# Loops, Charge and a Greasy Edge: Designing an Antibody Against Ribonuclease P Protein

Let's begin with a single aspartate. It sits in an exposed loop of our target, the ribonuclease P protein component from Phycisphaerae, and three heavy-chain residues of the starting antibody already crowd around it.

Target sequence: MLFSRKARLTSKDDFARMFSEGTRKKSGPLLVYRRENELDRARLGLSVPKRVGNAVVRNLIKRRCREAFRALQHDLPGLDIMVTVRFHSPLPMESYKKLIVDGISK

Starting antibody, heavy chain then light chain: VH: EVQLQQSGAELVKPGASVKLSCTASGFTNTIYNFHWVKQRPEQGLEWIGRIFSGARIVRYDPKFQGKATITADTSSNSAYLQVSSLTSEDTAVYYCARLRSYGSPDSYWGQGTSVTVSS VL: DIQMTQTTSSLSASLGDRVTISCRASQDIEDELNWYQQKPDGTVKLLIYYASSLASGVPSRFSGSGSGTDYSLTISNLEQEDVATYFCQQSDISYLTFGGGTKLEIK

This is the structural model for those sequences.
Amino acid sequence: MLFSRKARLTSKDDFARMFSEGTRKKSGPLLVYRRENELDRARLGLSVPKRVGNAVVRNLIKRRCREAFRALQHDLPGLDIMVTVRFHSPLPMESYKKLIVDGISK
Amino acid sequence: EVQLQQSGAELVKPGASVKLSCTASGFTNTIYNFHWVKQRPEQGLEWIGRIFSGARIVRYDPKFQGKATITADTSSNSAYLQVSSLTSEDTAVYYCARLRSYGSPDSYWGQGTSVTVSS
Amino acid sequence: DIQMTQTTSSLSASLGDRVTISCRASQDIEDELNWYQQKPDGTVKLLIYYASSLASGVPSRFSGSGSGTDYSLTISNLEQEDVATYFCQQSDISYLTFGGGTKLEIK
Repeated sequence: MLFSRKARLTSKDDFARMFSEGTRKKSGPLLVYRRENELDRARLGLSVPKRVGNAVVRNLIKRRCREAFRALQHDLPGLDIMVTVRFHSPLPMESYKKLIVDGISK
Repeated sequence: EVQLQQSGAELVKPGASVKLSCTASGFTNTIYNFHWVKQRPEQGLEWIGRIFSGARIVRYDPKFQGKATITADTSSNSAYLQVSSLTSEDTAVYYCARLRSYGSPDSYWGQGTSVTVSS
Repeated sequence: DIQMTQTTSSLSASLGDRVTISCRASQDIEDELNWYQQKPDGTVKLLIYYASSLASGVPSRFSGSGSGTDYSLTISNLEQEDVATYFCQQSDISYLTFGGGTKLEIK
């Protein structure tokens, strides 16, 4: 959990820079934005809108995406990654891991 | 058990290119992170660059841009270093490694590959 | 880029000695500093990460300290197997940098 805080995109300015400057790619039910940062670590931001499901479903998706990111973060270079989630049935953590890797590909 | 296995020693002529390989074995999960490090005889370690192989995201130290090319094959858990336009300055041992990054206690180094450039 | 400086390039000591190797960063690296050992046969392994955390399988006679820009590796009770070159390495920014190394010999 401590690494989650240092590894989160939370500021309004971070999100604005991602939308204006980042690269965007669709990866299954994910829309993945990426932007290089100057750090030797990756950061993750998540947007799971209410239309995706009730609070239980949305929290499950958030948890699994964060678990997927934690499995990748020690191998990732300095990237800010933002994931916007579209309507879908929740997937296993390993599926989100593959979708995130695909989403940050060119 | 966990191992980064590098290809064998190379003796090459000036002006040629060489391609070195590094294969991860014994890991339970796919390894996405490979670094390459150069060490000339009697000198220190120089970081060449890194690849995140799953998405082919590569970074180089500026000194090696245009000189080194890092690629990978995720399906074989392998990374490659190509060094072009070889000169005597390229005579070195080249290491592949999974270097410690933020939040990870792990570091794994290959055994090194000796490259000798001689006329 | 962050420059890493090890001003002592070689060091000679006796068995059982306590030795300290210094490393300075050109800017604050917030304890994101690693120490590596390279044996004479070329074998490299991690000793210390995050300035002071001991890596797995490393003897407790190795310790790291420091903060900000100034860091040290200490080897207590020096043994023959400690003959090696020791490198510091910053991991705070995306371009990794090693110090020049400190070669330790037993006299």

That aspartate is Asp75. Its neighbors are His74 on one side and the nonpolar Leu76 and Pro77 on the other. A second acidic spot, Asp40, lies beside Arg41, with Lys6 also in the site. So the surface mixes charge with grease.

In the starting model, heavy-chain Asn33, Phe52 and Arg98 meet Asp75, heavy-chain Arg50 pairs with Asp40, and heavy-chain Arg59 pairs with Glu36. Residues are numbered straight along each chain, not by an antibody scheme.

One caution: every structure and every verdict here comes out of a computer prediction, not an experiment. At each step we compare a variant with the running best, and only a predicted improvement replaces it.

## Step 1: heavy-chain Y102D

Variant Y102D, scored against the target: a large predicted loss in affinity. The running best stays as it is. Tyr102, in CDR-H3, lays its ring against the target's Phe3, Lys6 and Arg41, and its backbone hydrogen-bonds to His74. The model places Asp102 too uncertainly to read new contacts. An acid near Lys6 and Arg41 sounds attractive, so the loss suggests that the aromatic surface matters more here than opposite charge.

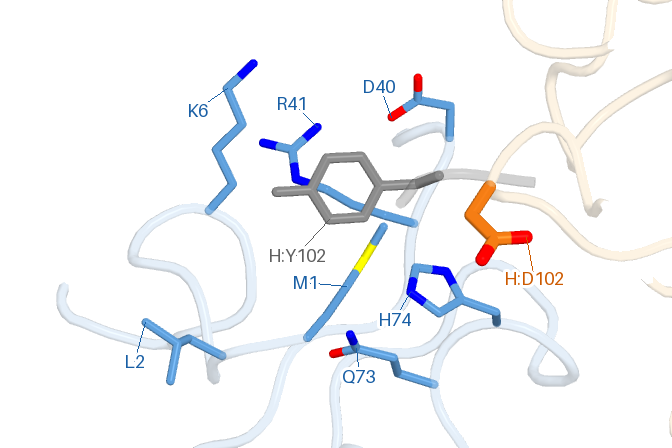
Close-up of heavy-chain Y102D, old side chain gray and new one orange, with target residues including Lys6, Arg41 and His74 in blue. Only one of the repeated predictions is pictured each time, with dashes for its possible hydrogen bonds; only those that persist from model to model count as bonds in the text.

## Step 2: heavy-chain G103D with light-chain L96R

It is through G103D and L96R that the binder is modified, and its predicted affinity for the target falls plainly. Neither substitution is kept. Heavy-chain Gly103 only grazes Phe3 and His74, while light-chain Leu96, in CDR-L3, rests on Asp40. An arginine facing Asp40 looks sensible on charge, yet the modelled pose is too unsure to show a salt bridge. The two changes come together, so we can't divide the blame.

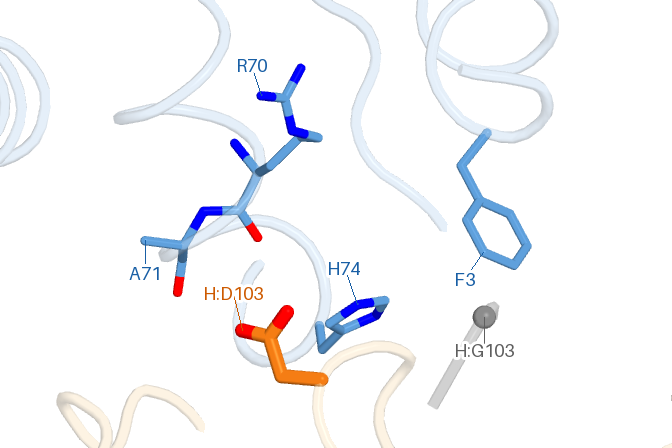
Heavy-chain G103D laid onto the earlier design's pose, with target residues Phe3, Arg70, Ala71 and His74.

## Step 3: light-chain S91Y with light-chain L96R

Tried S91Y and L96R; binding to the target drops sharply, per model. The running best is still the starting design. Ser91 and Leu96 both sit in CDR-L3 near the target's Asp40, the serine only lightly. Again the new side chains have no reliable placement. Perhaps the larger tyrosine is hard to fit beside Asp40, but L96R travels with it, and this step can't separate them.

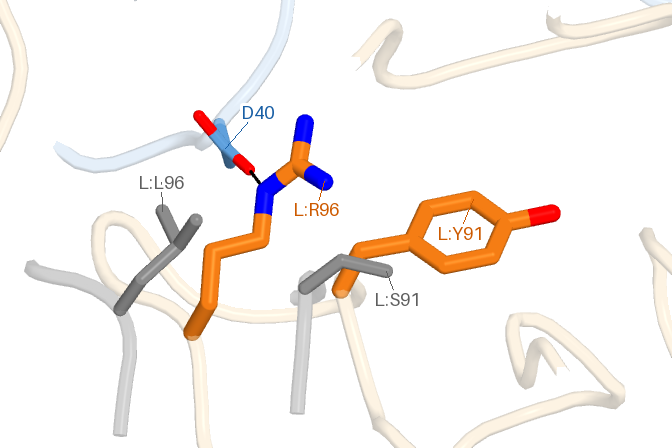
Close-up of light-chain S91Y and L96R, with target residue Asp40.

## Step 4: heavy-chain A55H

Variant A55H, scored against the target: a large predicted loss in affinity. We keep alanine. Ala55, in CDR-H2, nestles against the target's Ile104 and Ser105. Histidine's contacts can't be read with confidence. A plausible reason is polarity: a polar ring is a poorer partner for Ile104 than a small nonpolar side chain.

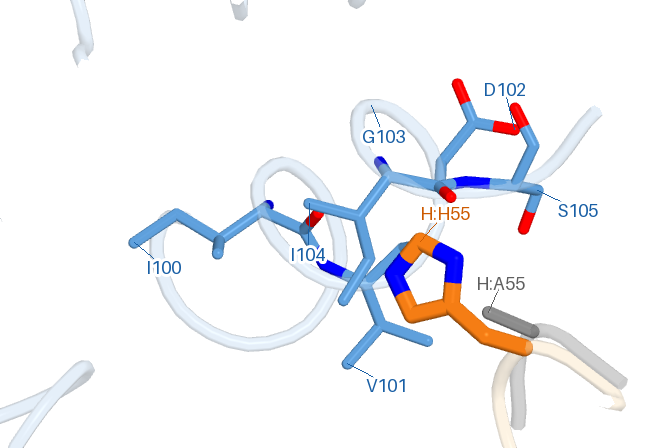
Heavy-chain A55H laid onto the earlier design's pose, with target residues including Val101, Ile104 and Ser105.

## Step 5: heavy-chain F52H

It is through F52H that the binder is modified, and its predicted affinity for the target rises plainly. His52 joins the running best. Phe52, in CDR-H2, covered Asp75, Leu76, Pro77, Val101 and Ile104. His52 still covers Leu76 and Pro77, gives up Val101 and Ile104, and hydrogen-bonds to the backbone of Asp75.

Around it, the backbones of heavy-chain Tyr32 and Asn33 now hydrogen-bond to Asp75, and that of Ala55 to Arg34, while Tyr102 loses its backbone bond to His74. The likely gain is that histidine can both pack and hydrogen-bond at this mixed spot.

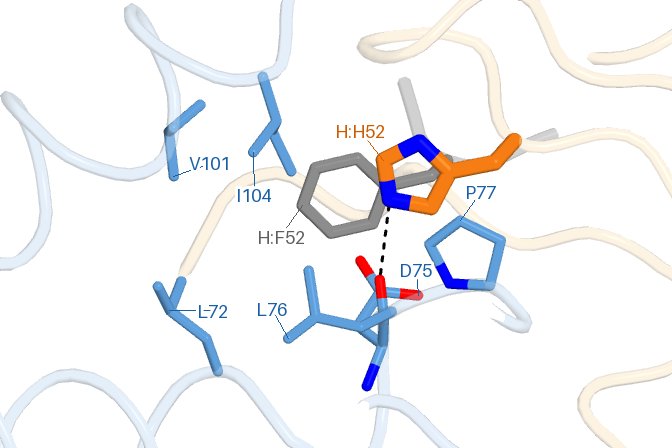
Close-up of heavy-chain F52H, with target residues including Asp75, Leu76, Pro77 and Ile104.

## Step 6: heavy-chain I57L with light-chain S94A

Tried I57L and S94A; binding to the target rises plainly, per model. Both substitutions are carried forward. In CDR-H2, Ile57 touched Glu36 and Leu79; Leu57 touches Arg34, Pro77 and Leu79. In CDR-L3, residue 94 keeps its backbone-to-backbone hydrogen bond with Glu38 whichever side chain it carries. Heavy-chain Arg50 loses its salt bridge with Asp40, so the gain comes despite that. The added nonpolar contact with Pro77 may help, though the pair was never split.

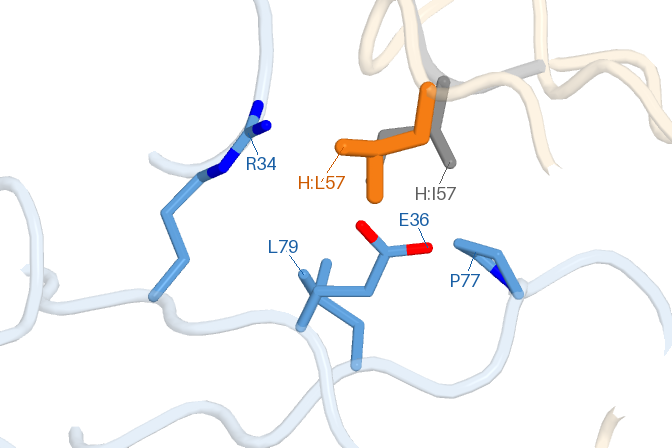
Close-up of heavy-chain I57L, with target residues Arg34, Glu36, Pro77 and Leu79.

## Step 7: heavy-chain S101P with heavy-chain G103K

Variant S101P plus G103K, scored against the target: a large predicted loss in affinity. Neither enters the running best. Ser101, in CDR-H3, hydrogen-bonds through its side chain to the backbone of His74. Pro101 can only pack there, since its side chain has no hydrogen-bonding group. Lys103, like Gly103 before it, makes only glancing contact.

Elsewhere, Arg50 regains its salt bridge with Asp40, but Asn33 lets go of Asp75. The lost serine bond is a reasonable suspect, not a proven one.

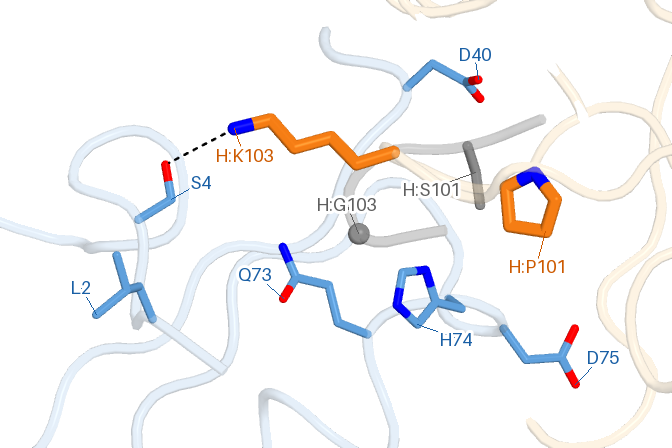
Close-up of heavy-chain S101P and G103K, with target residues including Ser4, His74 and Asp75.

## Step 8: heavy-chain Y102G with light-chain L96Q

It is through Y102G and L96Q that the binder is modified, and its predicted affinity for the target falls plainly. The running best holds. Tyr102 now hydrogen-bonds to Ser4 and packs on Lys6, Ala7, Arg41 and Gln73. Glycine has no side chain to do any of that, and keeps just a backbone hydrogen bond to His74. Gln96 trades packing on Asp40 for a hydrogen bond to it. Losing the tyrosine's broad surface probably hurts, but glutamine's share is unknown.

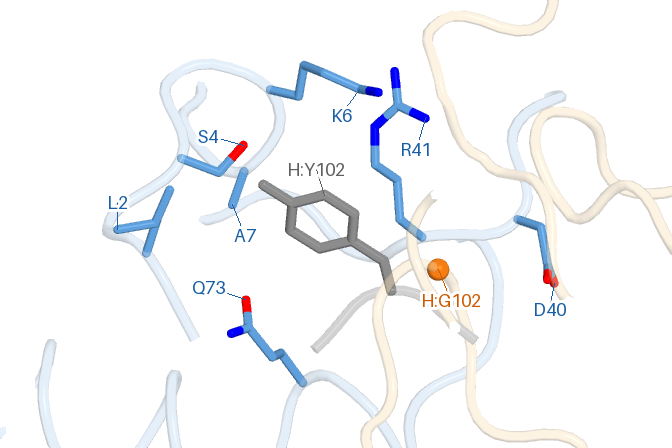
Close-up of heavy-chain Y102G, with target residues including Ser4, Lys6, Ala7, Arg41 and Gln73.

## Step 9: heavy-chain Y102F with light-chain L96M

Tried Y102F and L96M; binding to the target drops sharply, per model. Tyrosine and leucine stay. Phe102 keeps the packing on Lys6, Ala7, Arg41 and Gln73 and adds Phe3, but without a hydroxyl it loses the hydrogen bond to Ser4. Met96 still rests on Asp40. Asn33 and Arg50 also lose packing, on Asp75 and Pro77. The missing hydroxyl may contribute, yet these contacts don't account for so large a drop.

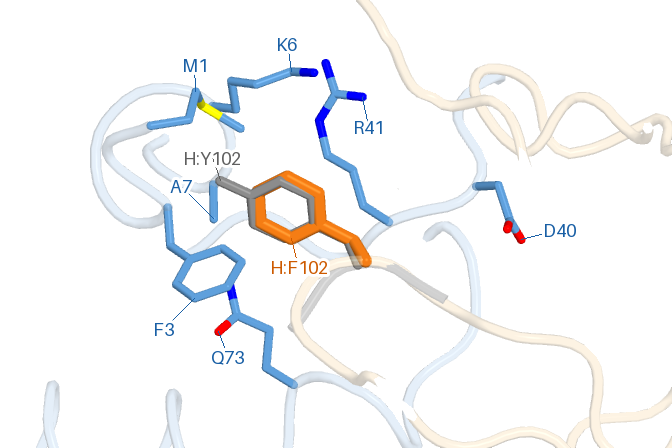
Close-up of heavy-chain Y102F, with target residues including Phe3, Lys6, Arg41 and Gln73.

## Step 10: heavy-chain A55D with heavy-chain R56D

Variant A55D plus R56D, scored against the target: a large predicted loss in affinity. The running best is unchanged. The backbone of Ala55 hydrogen-bonds to Arg34, and Arg56 packs on Lys106. Neither aspartate gets a dependable position. Placing a charge at residue 55, close to nonpolar Ile104, is a likely problem, but R56D could be responsible too.

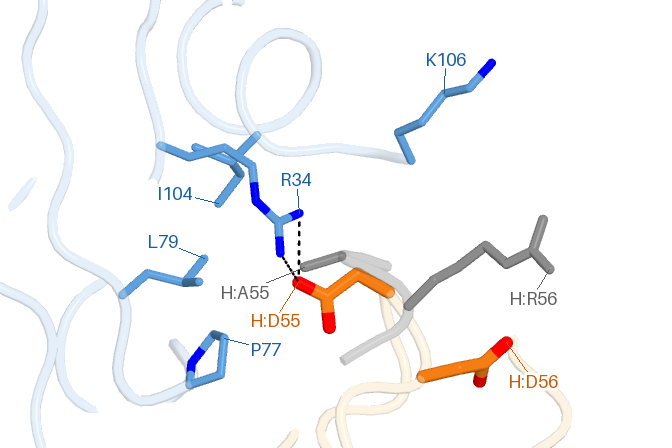
Close-up of heavy-chain A55D and R56D, with target residues including Arg34, Ile104 and Lys106.

## Step 11: heavy-chain N29S with heavy-chain R50V

It is through N29S and R50V that the binder is modified, and its predicted affinity for the target falls plainly. Neither is adopted. Asn29, in CDR-H1, merely brushes Lys97, while Arg50, in CDR-H2, packs on Pro77. Their replacements hold no steady contact. Arg59 gains hydrogen bonds to the backbones of Leu39 and Gly78, but Tyr32 and Asn33 lose theirs to Asp75. Valine's smaller reach may explain the lost Pro77 contact; the pair leaves the cause open.

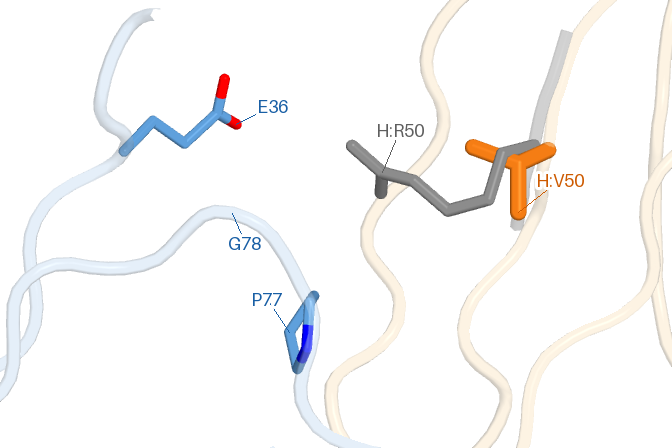
Close-up of heavy-chain R50V, with target residues Glu36, Pro77 and Gly78.

## Step 12: heavy-chain N33I with heavy-chain A55L

Tried N33I and A55L; binding to the target rises plainly, per model. Both join the running best. Asn33 packed on Asp75 and bonded to it through its backbone; Ile33 gives up that bond and packs on Asp75 and Leu76. Leu55 gives up the backbone bond to Arg34 and packs on Pro77 and Ile104.

Hydrogen bonds from Tyr32 and Gly54 also go, while Arg59 gains one to the backbone of Leu39. The likely trade is polar contacts for nonpolar ones beside a nonpolar patch, with credit shared.

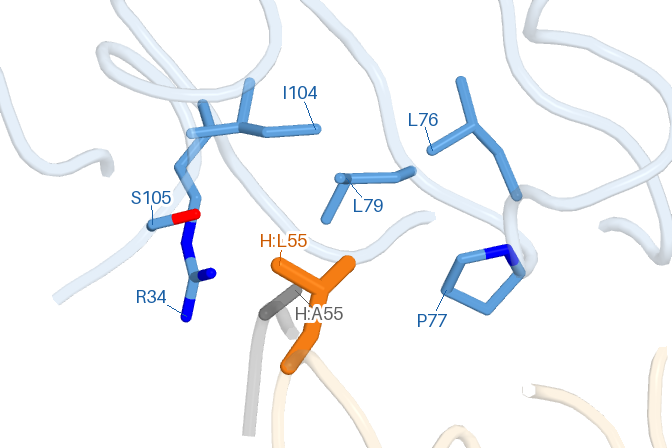
Close-up of heavy-chain A55L, with target residues including Arg34, Leu76, Pro77 and Ile104.

## Step 13: light-chain E32Y with light-chain I93L

Variant E32Y plus I93L, scored against the target: a plain predicted loss in affinity. Both original residues stay. Glu32, in CDR-L1, forms a salt bridge with Lys6. Tyr32 packs on Lys6 and Arg41 but carries no negative charge to pair with them. Residue 93 skims Glu38, Leu39 and Asp40 either way. Heavy-chain Arg100 picks up a salt bridge with Asp75, without rescuing the variant. Losing the Lys6 pairing is the natural suspect.

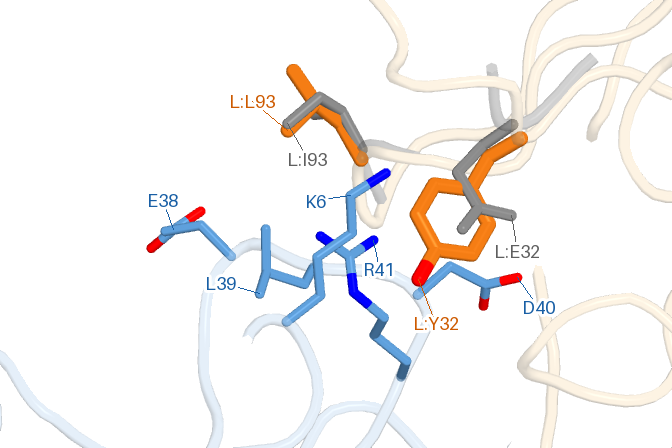
Close-up of light-chain E32Y and I93L, with target residues Lys6, Glu38, Leu39, Asp40 and Arg41.

## Step 14: heavy-chain R59P with light-chain L96Y

It is through R59P and L96Y that the binder is modified, and its predicted affinity for the target falls a long way. We leave the running best alone. Arg59, in CDR-H2, hydrogen-bonds through its side chain to the backbones of Asn37 and Leu39. Proline's side chain can't do that, which may explain much of the loss. The new residues are poorly placed in the model, though, and L96Y also changes the Asp40 contact.

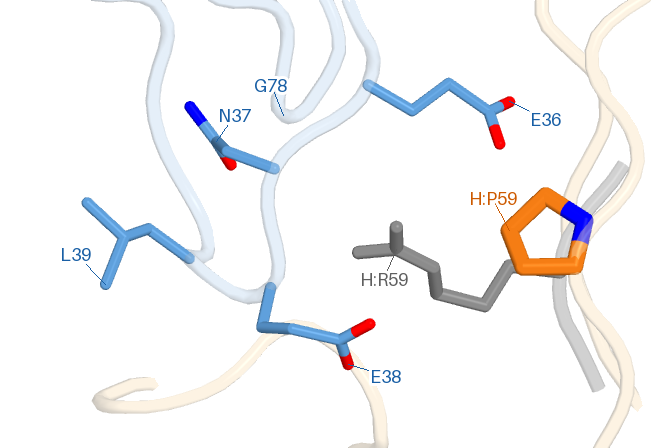
Close-up of heavy-chain R59P, with target residues Glu36, Asn37, Glu38, Leu39 and Gly78.

## Step 15: light-chain I93L

Tried I93L; binding to the target holds about steady, per model. With no gain, isoleucine stays. Leu93 skims the same Glu38, Leu39 and Asp40, as we might expect from two nonpolar side chains of equal size. Arg59 swaps its bond to the backbone of Leu39 for a salt bridge with Glu36. This also informs step 13: with I93L nearly neutral alone, that loss points toward E32Y.

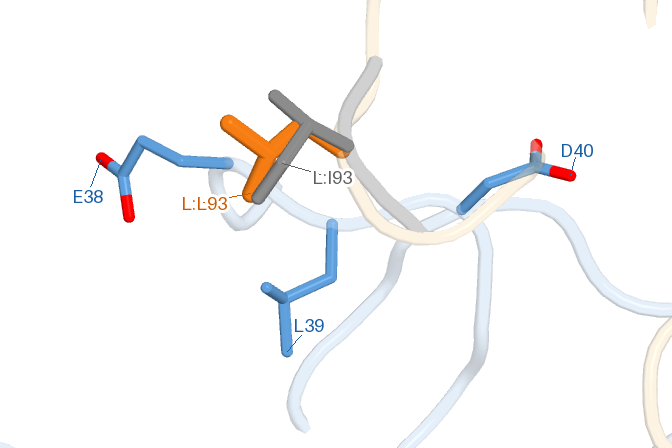
Close-up of light-chain I93L, with target residues Glu38, Leu39 and Asp40.

## Step 16: heavy-chain S104E

Variant S104E, scored against the target: a large predicted loss in affinity. Serine remains. Ser104, in CDR-H3, packs on His74, and so does Glu104, so the contacts alone don't explain the result. The bulkier, charged side chain may simply suit this spot less well.

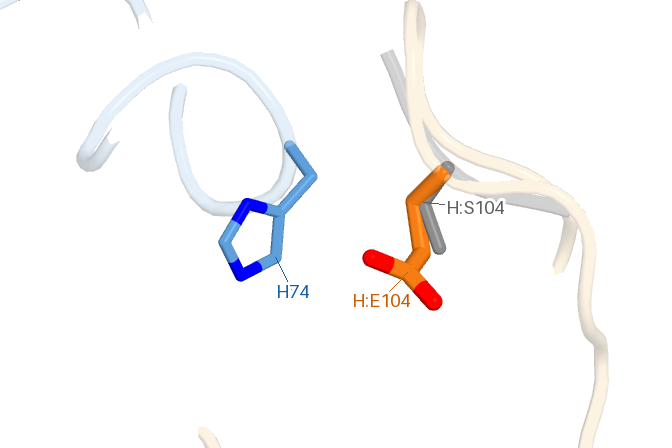
Close-up of heavy-chain S104E, with target residue His74.

## Step 17: heavy-chain Y102K with light-chain L96D

It is through Y102K and L96D that the binder is modified, and its predicted affinity for the target falls steeply. The running best survives intact. Tyr102 packs on Lys6, Arg41 and Gln73; Lys102 keeps only Arg41 and adds a hydrogen bond to Ser4. Asp96 finds no lasting contact. Both substitutions put like charges near each other, lysine by Lys6 and Arg41, aspartate by Asp40, which plausibly hurts. Their shares can't be separated.

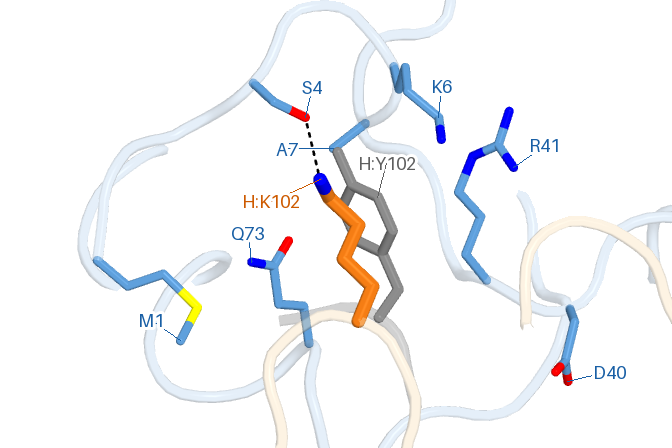
Close-up of heavy-chain Y102K, with target residues including Ser4, Lys6, Arg41 and Gln73.

## Where the design ends up

The overall best is the variant from step 12. It carries heavy-chain N33I, F52H, A55L and I57L, plus light-chain S94A, and its predicted affinity is far better than the start's.

Final antibody, heavy chain then light chain: VH: EVQLQQSGAELVKPGASVKLSCTASGFTNTIYIFHWVKQRPEQGLEWIGRIHSGLRLVRYDPKFQGKATITADTSSNSAYLQVSSLTSEDTAVYYCARLRSYGSPDSYWGQGTSVTVSS VL: DIQMTQTTSSLSASLGDRVTISCRASQDIEDELNWYQQKPDGTVKLLIYYASSLASGVPSRFSGSGSGTDYSLTISNLEQEDVATYFCQQSDIAYLTFGGGTKLEIK

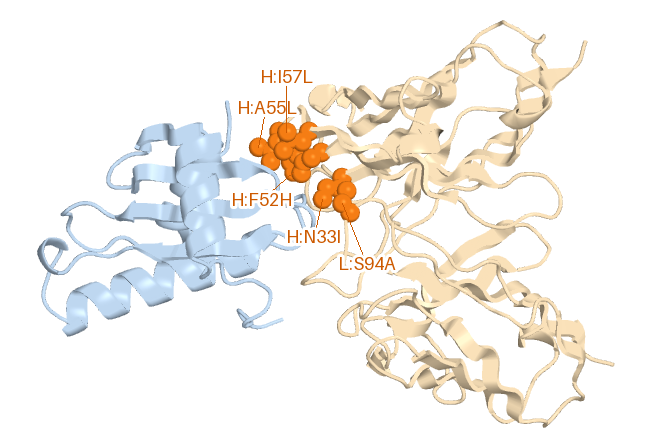
The whole final complex, target pale blue and binder pale orange, with the side chains that differ from the start as orange spheres.

## What this target wants from a binder

Around Leu76, Pro77 and Ile104, the predictions favor nonpolar side chains at heavy-chain 33, 55 and 57, though those gains came in pairs. At 55, histidine alone lost heavily, and aspartate lost as part of a pair. Heavy-chain 52 is the exception: histidine, tested alone, beats phenylalanine by packing and hydrogen-bonding at once.

At heavy-chain 102, keep tyrosine. Aspartate failed alone, and glycine, phenylalanine and lysine failed in company. Keep serine at 104, where glutamate alone lost heavily. Serine at 101 and arginine at 59 look worth keeping for their hydrogen bonds to the target's backbone, but neither was tested alone.

On the light chain, an acid at 32 suits Lys6, and the near-neutral I93L supports that reading. Leucine at 96 is the safe choice over Asp40: arginine, glutamine, methionine, tyrosine and aspartate all appeared in losing variants, though never alone.

Above all, avoid trusting charge by itself. An acid near Lys6 helps at one position and fails at another, so what each side chain already covers matters as much as its sign.